Interviewer: The target is the ribonuclease VapC from Thermococcaceae, with this sequence: MKVYVDVNVLYYFLTANEEFGERARDLLERYSGNMITSALTVWQLYILFRRQKTKLNITDILLDLGIEVVPLTMEILRNAERCKKLDFDDALHYATMRAHGIRTILSNDKDFDKVDVERVF

The starting binder is a nanobody: QVQLVESGGGLVQAGGSLRLSCAASGSDLDFGPTGWYRQAPGKQRELVAVIAFGGFTRYADSVEGRSTISSDNAKNTVYLQLSSLKPEDTAVYYCNADLYRPGKILDAKNYWGQGTQVTVSS

Modelled complex:
């Protein structure tokens, strides 16, 4: 029942992206209470927001959204290194999904179509 | 019970500046994505500026370089600074925002303010 939330969906929602912001909001509402992401995602959001004057507390926002954040472990890192179909950032997300038995990802990144997950966007 | 209230409009000479304010009633509500829109007589309402989480901003081409949208969380207010005003900027300016209780971002509701008139004389 849990779904994995990719960074692009969170970014579209948080920035109120003109094209994808409402779609991202609808996905987060649809899967509310059943969402998981990686500590990597938190880092990626911090990098994406690094030039903003107002410090954004990413962890508080993810808690408010009801998204569980799971650690980036040595096992996940090693499994990501073995994944040849994805670049390393995407491979980390995929390896995290595998470690938690999650088969569905909320993402606009079609590269996840290369692996055995259901991509929803 | 919950209302967005715009202020700061008025009559200003071309080349002048104004700061518009949008305040939310309700002591516990935070601003989500917030936009300023304007509607001139006989025209459709158009976007002027948006501020989103983290201070991300977008501006309509017509005001790019002449406007700044900002927020002050301590005062629970969103501002639109307009400068180098032109007669074409004459319109009623509206605030539109999602408001939510802390911890309840997905329960946000969208509100429109009543509008504030900006008139730019040549």
């Amino acid at each position: 029942m849990k779904v994995y939330v990719d960074v692009n969906v969170l970014y579209y929602f948080l920035t109120a992206n003109e094209e994808f912001g409402e779609r991202a909001r609808d996905l987060l509402e649809r899967y509310s209470g059943n969402m998981i992401t990686s500590a990597l995602t938190v880092w990626q959001l911090y990098i994406l927001f690094r030039r903003q004057k107002t410090k954004l507390n990413i962890t508080d926002i993810l808690l408010d959204l009801g998204i569980e954040v799971v650690p980036l472990t040595m096992e996940i890192l090693r499994n990501a290194e073995r994944c040849k179909k994805l670049d390393f950032d995407d491979a980390l997300h995929y390896a995290t999904m595998r470690a938690h038995g999650i088969r569905t990802i909320l993402s606009n990144d079609k590269d996840f179509d290369k692996v055995d997950v259901e991509r929803v966007f | 019970q919950v209302q967005l209230v715009e202020s700061g409009g008025g009559l200003v000479q071309a080349g002048g500046s104004l700061r518009l304010s949008c305040a939310a009633s309700g002591s516990d509500l935070d601003f989500g994505p917030t936009g300023w829109y304007r509607q001139a007589p006989g025209k459709q309402r158009e976007l002027v500026a948006v501020i989103a989480f983290g201070g991300f901003t977008r501006y309509a081409d017509s005001v790019e370089g002449r406007s700044t949208i900002s927020s002050d969380n301590a005062k629970n207010t969103v501002y639109l600074q307009l400068s180098s005003l032109k007669p074409e900027d004459t319109a009623v300016y509206y605030c539109n925002a999602d408001l939510y209780r802390p911890g309840k971002i997905l329960d946000a509701k969208n509100y429109w303010g009543q509008g504030t008139q900006v008139t730019v004389s040549s």

Where does it sit?

Designer: On a largely helical surface. Numbering sequentially along each chain, CDR2 meets the target's Phe13 to Ala16, while CDR3 reaches its Leu28, Asp64 and Leu65. All structures and effects here are computed, not measured. Each mutant is compared with the parent, the best design so far.

Interviewer: Consider isoleucine in place of the binder's Phe53 and tyrosine in place of Phe56. Does that raise, lower or preserve binding?

Designer: Lowers it, in the prediction. Phe53 lies against the target's Phe13 and Leu14, and Phe56 against its Thr15. The mutant has no reliable pose, so the cause is unclear.

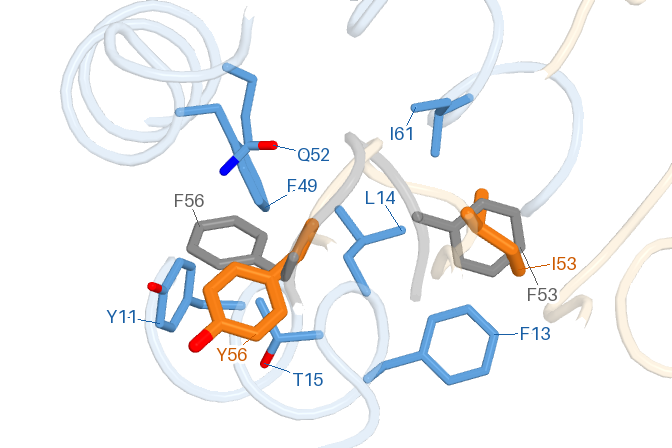
Isoleucine 53 and tyrosine 56 near the target's Phe13, Leu14 and Thr15, with old side chains gray, new ones orange and target residues blue. Only one of the repeated predictions is pictured each time, with dashes for its possible hydrogen bonds; a bond that most other predictions lack is treated as absent in the text.

Interviewer: Suppose someone swaps in leucine for Phe56 and asparagine for Ile105. An upgrade?

Designer: No, a predicted downgrade, with no dependable pose. Ile105 touches the target's Phe13, Asp64 and Leu65, a mostly oily patch that may suit an amide poorly.

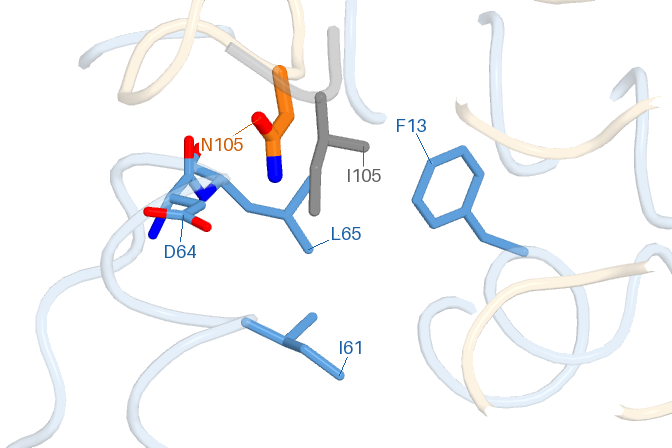
Asparagine in place of Ile105, near the target's Phe13, Asp64 and Leu65.

Interviewer: Does binding get worse or better with tryptophan in place of Phe53 and valine in place of Leu106?

Designer: Worse, most likely, and the placement is uncertain. Tryptophan may crowd the target's Leu14, or valine may fall short of its Leu28, Glu29 and Leu65, which Leu106 reaches.

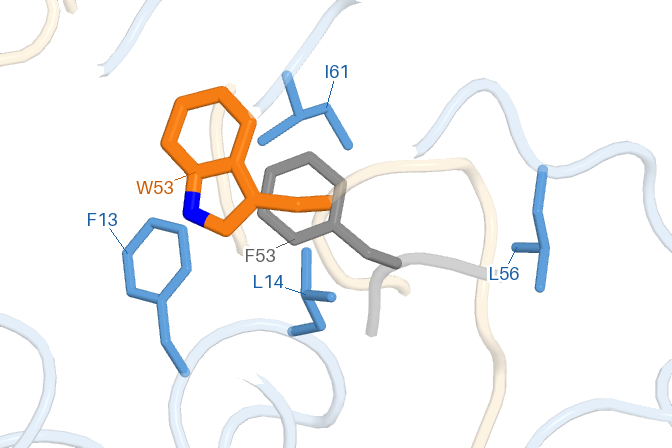
Tryptophan in place of Phe53, near the target's Phe13 and Leu14.

Interviewer: Would asparagine in place of Arg58 and threonine in place of Gly103 make the binder better?

Designer: Probably not; it looks worse and finds no convincing pose. Arg58 hydrogen-bonds to the target's Ala16 backbone, perhaps too far for asparagine. Threonine could also disturb Gly103's backbone bond to the target's Asp64.

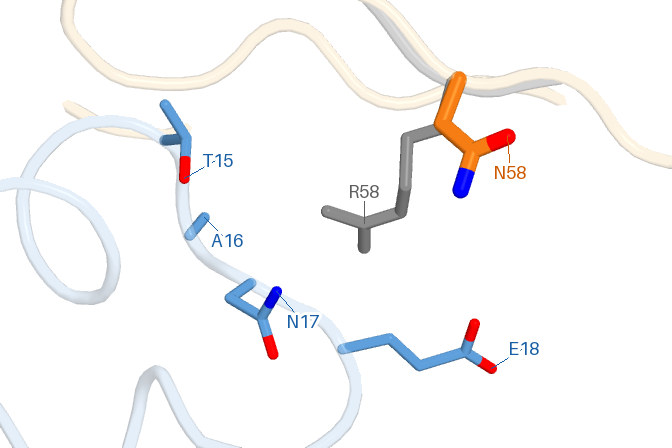
Asparagine in place of Arg58, laid onto the parent's pose near the target's Ala16 and Glu18.

Interviewer: Consider leucine in place of Phe53 and isoleucine in place of Leu106. What happens to binding?

Designer: It is predicted to fall, with the pose unresolved. Both residues stay hydrophobic, so shape may matter against the target's Phe13 or Leu28.

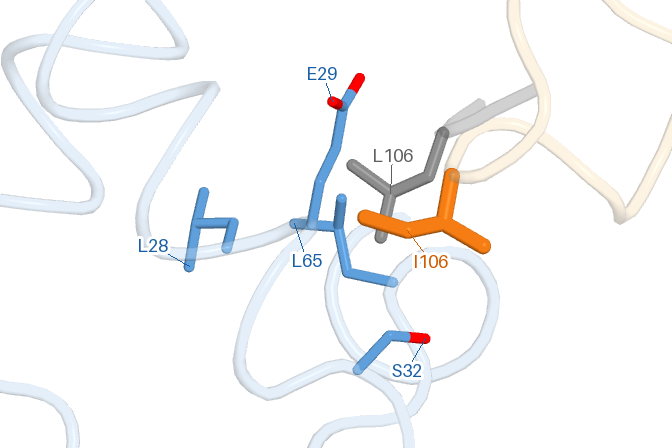
Isoleucine in place of Leu106, near the target's Leu28, Glu29 and Leu65.

Interviewer: Suppose we put tyrosine in place of Phe53 and aspartate in place of Gly55. Is that an upgrade?

Designer: Yes, a predicted upgrade, and this becomes the parent. Tyrosine keeps the packing on the target's Phe13 and Leu14 and the backbone bond to Leu14. Position 55 goes from grazing the target's Gln52 to grazing its Lys55, an opposite charge. The binder's Gly54 gains a backbone bond to the target's Thr54, while Ile105 leaves the target's Leu65. Neither mutation can take sole credit.

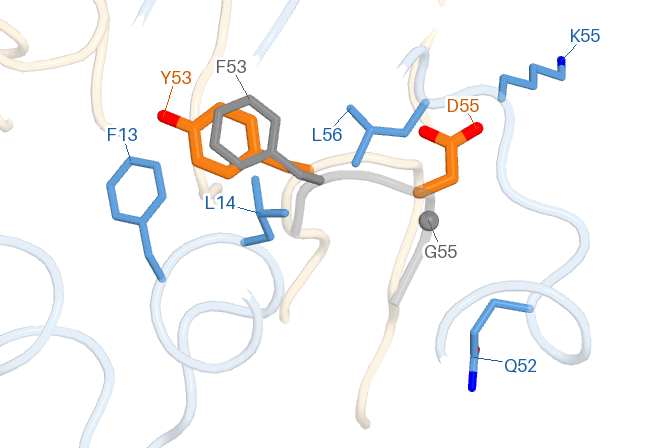
Tyrosine 53 and aspartate 55 near the target's Phe13, Leu14, Gln52 and Lys55.

Interviewer: Is binding worse or better with threonine in place of Gly54 and asparagine in place of Leu106?

Designer: Much worse, most likely, with no trustworthy pose. Threonine might upset that new backbone bond, and asparagine puts a polar group where leucine meets the target's Leu28 and Leu65.

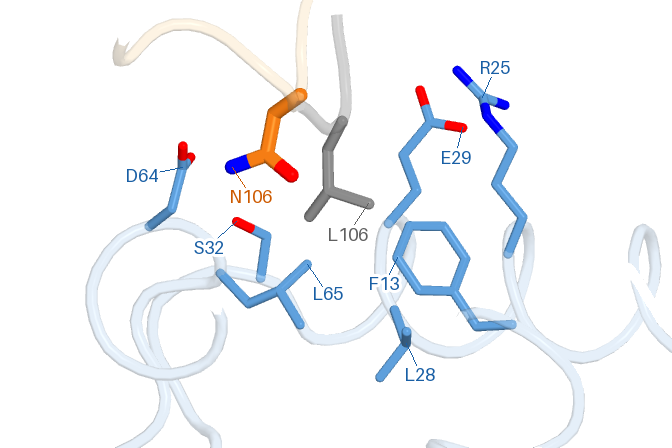
Asparagine in place of Leu106, laid onto the parent's pose near the target's Leu28 and Leu65.

Interviewer: Would isoleucine in place of Ala52 and valine in place of Ile105 help?

Designer: Probably not; it looks far worse, and the pose is unsettled. Ala52 may have little room against the target's Thr15, and valine offers less surface to its Phe13.

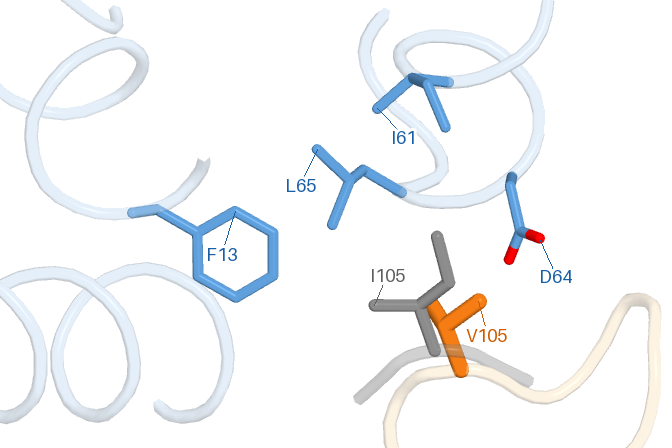
Valine in place of Ile105, laid onto the parent's pose near the target's Phe13 and Asp64.

Interviewer: Consider valine in place of Ala52 and glutamate in place of Asp55. Does binding rise, fall or hold?

Designer: It falls sharply in the prediction, leaving no firm pose. Glutamate keeps the charge of a residue that only skims the target's Lys55, so I suspect crowding at 52.

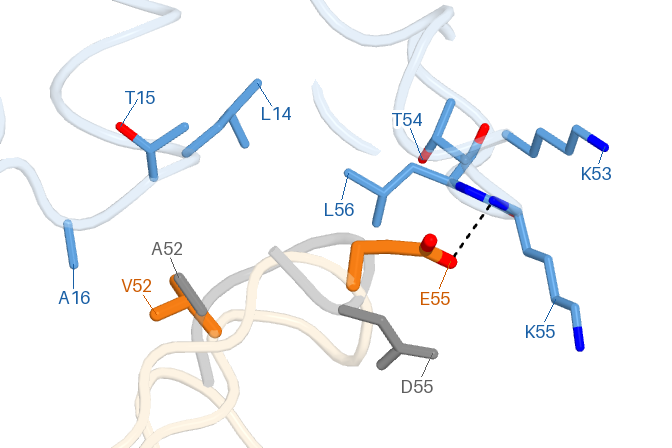
Valine 52 and glutamate 55 near the target's Thr15 and Lys55.

Interviewer: Suppose someone swaps in phenylalanine for Gly54 and proline for Arg101. An upgrade?

Designer: Yes, a large predicted one, and both carry forward. Glycine offers just a backbone bond to the target's Thr54. Phenylalanine nestles among the target's Leu14, Phe49, Leu56, Asn57, Ile58 and Ile61, and the binder's backbone at 54 and 55 now bonds to the target's Gln52. Filling that hydrophobic pocket plausibly outweighs CDR3's lost backbone bonds to the target's Asp64. Position 101 has no lasting contact either way, though proline could contribute by stiffening the loop.

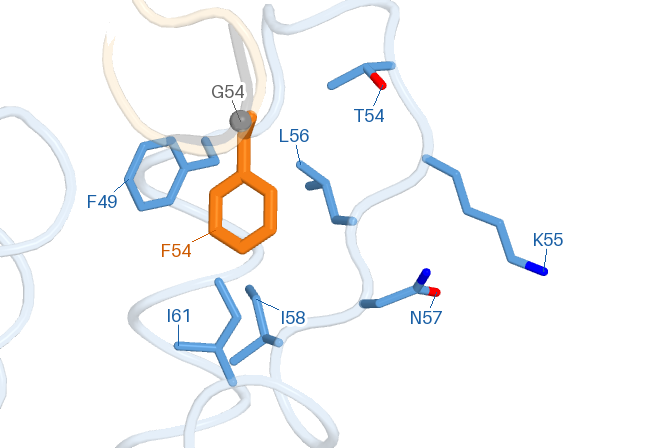
Phenylalanine in place of Gly54, among the target's Phe49, Leu56, Ile58 and Ile61.

Interviewer: Does binding get worse or better with arginine in place of Gly103 and leucine in place of Ile105?

Designer: Better, most likely, making this the parent. Glycine hardly reaches the target's Asp64, whereas positively charged arginine lies against it and forms a salt bridge. Leucine keeps the target's Phe13 and Ile61 and trades its Asp64 for Leu65, a more natural partner.

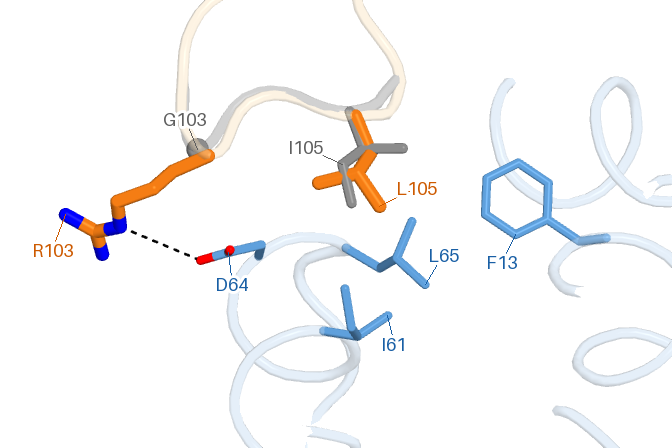
Arginine 103 and leucine 105 near the target's Phe13, Ile61, Asp64 and Leu65.

Interviewer: Would glutamine in place of Ala52 and valine in place of Tyr53 improve it?

Designer: Probably not; it looks far worse and cannot be placed reliably. Glutamine adds bulk beside the target's Thr15, and valine removes the ring against its Phe13 and Leu14. Either could be responsible.

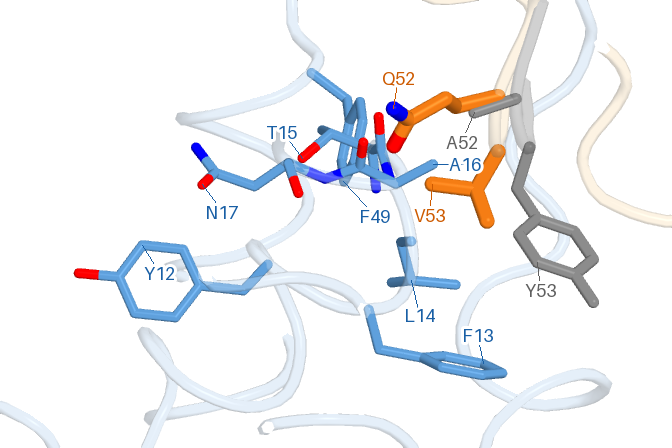
Glutamine 52 and valine 53, laid onto the parent's pose near the target's Phe13, Leu14 and Thr15.

Interviewer: Consider histidine in place of Tyr53 and asparagine in place of Asp55. Is binding raised, lowered or preserved?

Designer: Lowered, by prediction. The smaller, more polar histidine keeps the target's Leu14 but loses its Phe13. Asparagine only brushes the target's Gln52 and Thr54, where aspartate has a backbone bond and packing, respectively. The binder's Phe54 also slips off the target's Leu14.

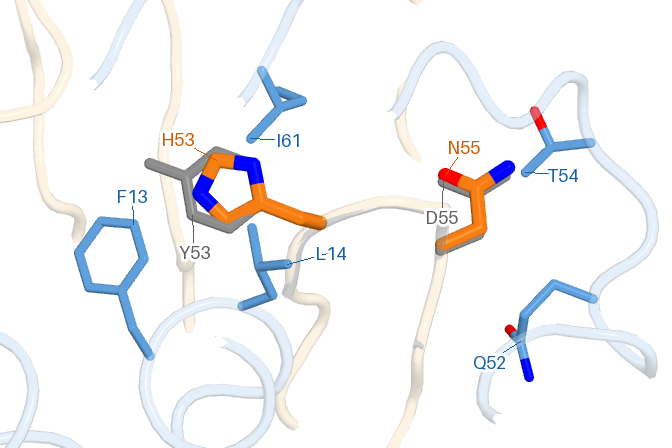
Histidine 53 and asparagine 55 near the target's Phe13, Leu14, Gln52 and Thr54.

Interviewer: Suppose we restore phenylalanine in place of Tyr53 and isoleucine in place of Leu105. An upgrade?

Designer: No, more of a wash in the prediction, so the parent stays. Both keep the existing contacts, with phenylalanine adding the target's Ile61 and isoleucine its Asp64. This suggests the tyrosine hydroxyl is dispensable, and that Arg103 may explain the gain it shares with Leu105.

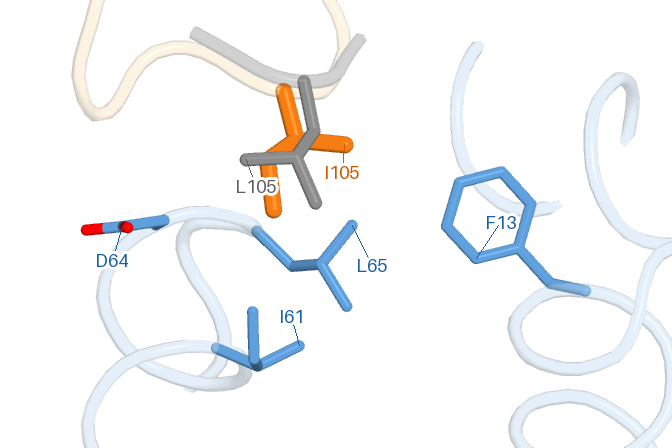
Isoleucine in place of Leu105, near the target's Phe13, Ile61, Asp64 and Leu65.

Interviewer: Is binding worse or better with methionine in place of Leu106 and serine in place of Ala108?

Designer: Worse, most likely. Methionine keeps the target's Phe13, Leu28 and Leu65 and adds its Glu29. Serine keeps the backbone bond to the target's Arg25 and adds another hydrogen bond to it. The contacts don't explain the decline.

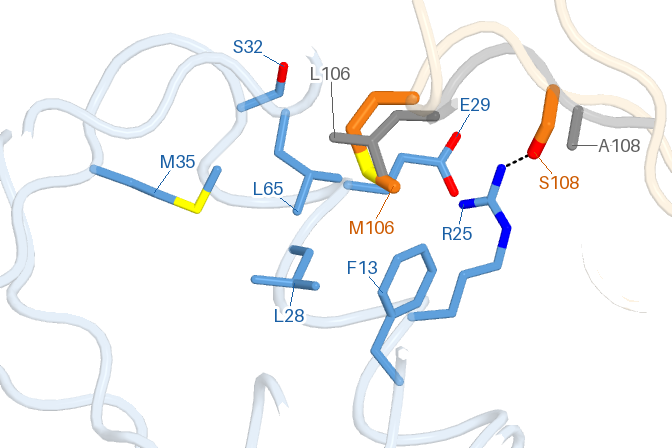
Methionine 106 and serine 108 near the target's Arg25, Leu28, Glu29 and Leu65.

Interviewer: Would histidine in place of Asp55 and tyrosine in place of Leu106 make it better?

Designer: Probably not; it looks much worse, without a credible pose. Tyrosine may not fit leucine's space between the target's Phe13, Leu28 and Leu65, and histidine could disrupt the loop beside its Gln52.

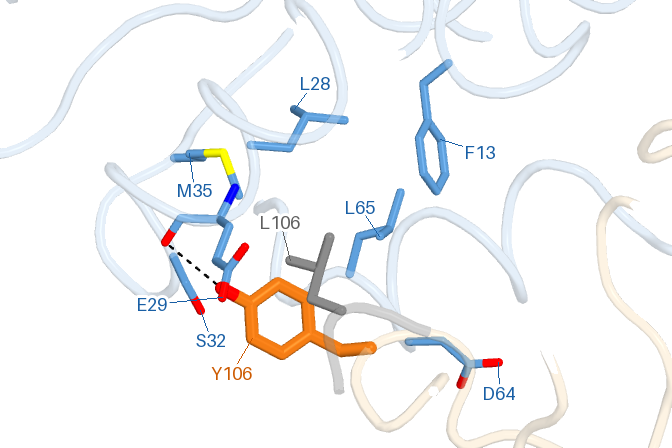
Tyrosine in place of Leu106, near the target's Phe13, Leu28 and Leu65.

Interviewer: Consider serine in place of Pro33, in CDR1, and aspartate in place of Leu106. What does binding do?

Designer: It is expected to drop steeply. Serine scarcely meets the target's Ala16, where proline rests. Aspartate abandons leucine's hydrophobic patch and just grazes the target's Ser32, plausibly because burying a charge is costly. Despite new contacts elsewhere, the binder's Phe54, Asp55 and Arg103 each lose some hold.

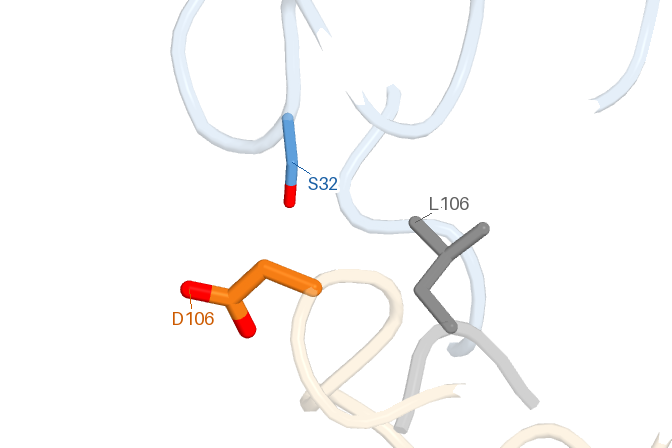
Aspartate in place of Leu106 near the target's Ser32, with the parent laid onto the mutant's pose.

Interviewer: Suppose someone swaps in isoleucine for Val50 and arginine for Phe54. An upgrade?

Designer: No, a large predicted downgrade. Position 50 goes from no stable contact to a faint one with the target's Ala16. Arginine still reaches the target's Phe49, Ile58 and Ile61 and bonds to its Leu56 backbone, but loses packing on Leu14 and Leu56. The binder's backbone bonds to the target's Gln52 also go. A charge probably suits this oily pocket poorly.

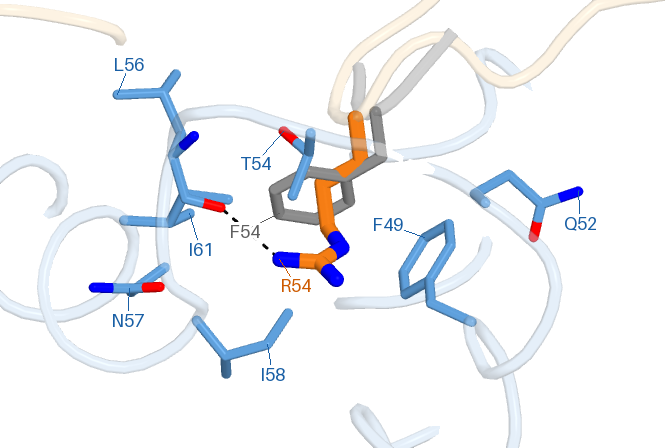
Arginine in place of Phe54, near the target's Phe49, Leu56, Ile58 and Ile61.

Interviewer: Which design comes out best overall?

Designer: The one carrying Tyr53, Phe54, Asp55, Pro101, Arg103 and Leu105. It has a confidently modelled interface and is predicted to bind far better than the start.

Its sequence is: QVQLVESGGGLVQAGGSLRLSCAASGSDLDFGPTGWYRQAPGKQRELVAVIAYFDFTRYADSVEGRSTISSDNAKNTVYLQLSSLKPEDTAVYYCNADLYPPRKLLDAKNYWGQGTQVTVSS

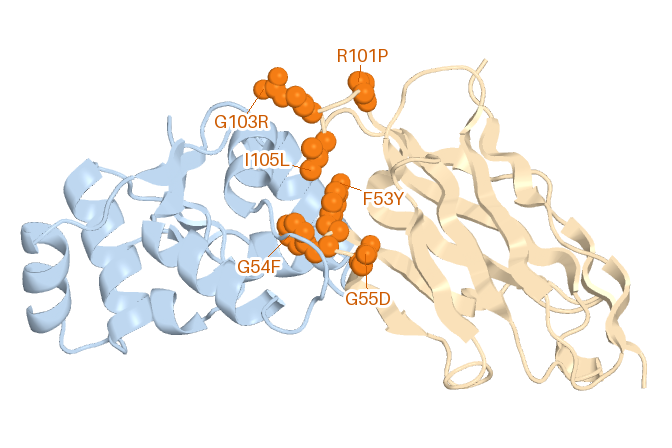
The final complex, with the target pale blue, the binder pale orange and side chains that differ from the start as orange spheres.

Interviewer: So what does this target want from a binder?

Designer: The predictions favor hydrophobic packing edged with polar contacts. In CDR2, that means phenylalanine at 54 in the target's pocket around Phe49, Ile58 and Ile61, and tyrosine or phenylalanine at 53 against its Phe13 and Leu14. Asp55 and Arg58 hold the edges. In CDR3, they favor arginine at 103 facing the target's Asp64, leucine or isoleucine at 105, and leucine at 106 against its Leu28 and Leu65.

They disfavor anything larger than alanine at 52, a charge at 54, polar residues at 105 or 106, and even hydrophobic replacements for Leu106. Because the mutations come in pairs, each of these preferences is an inference.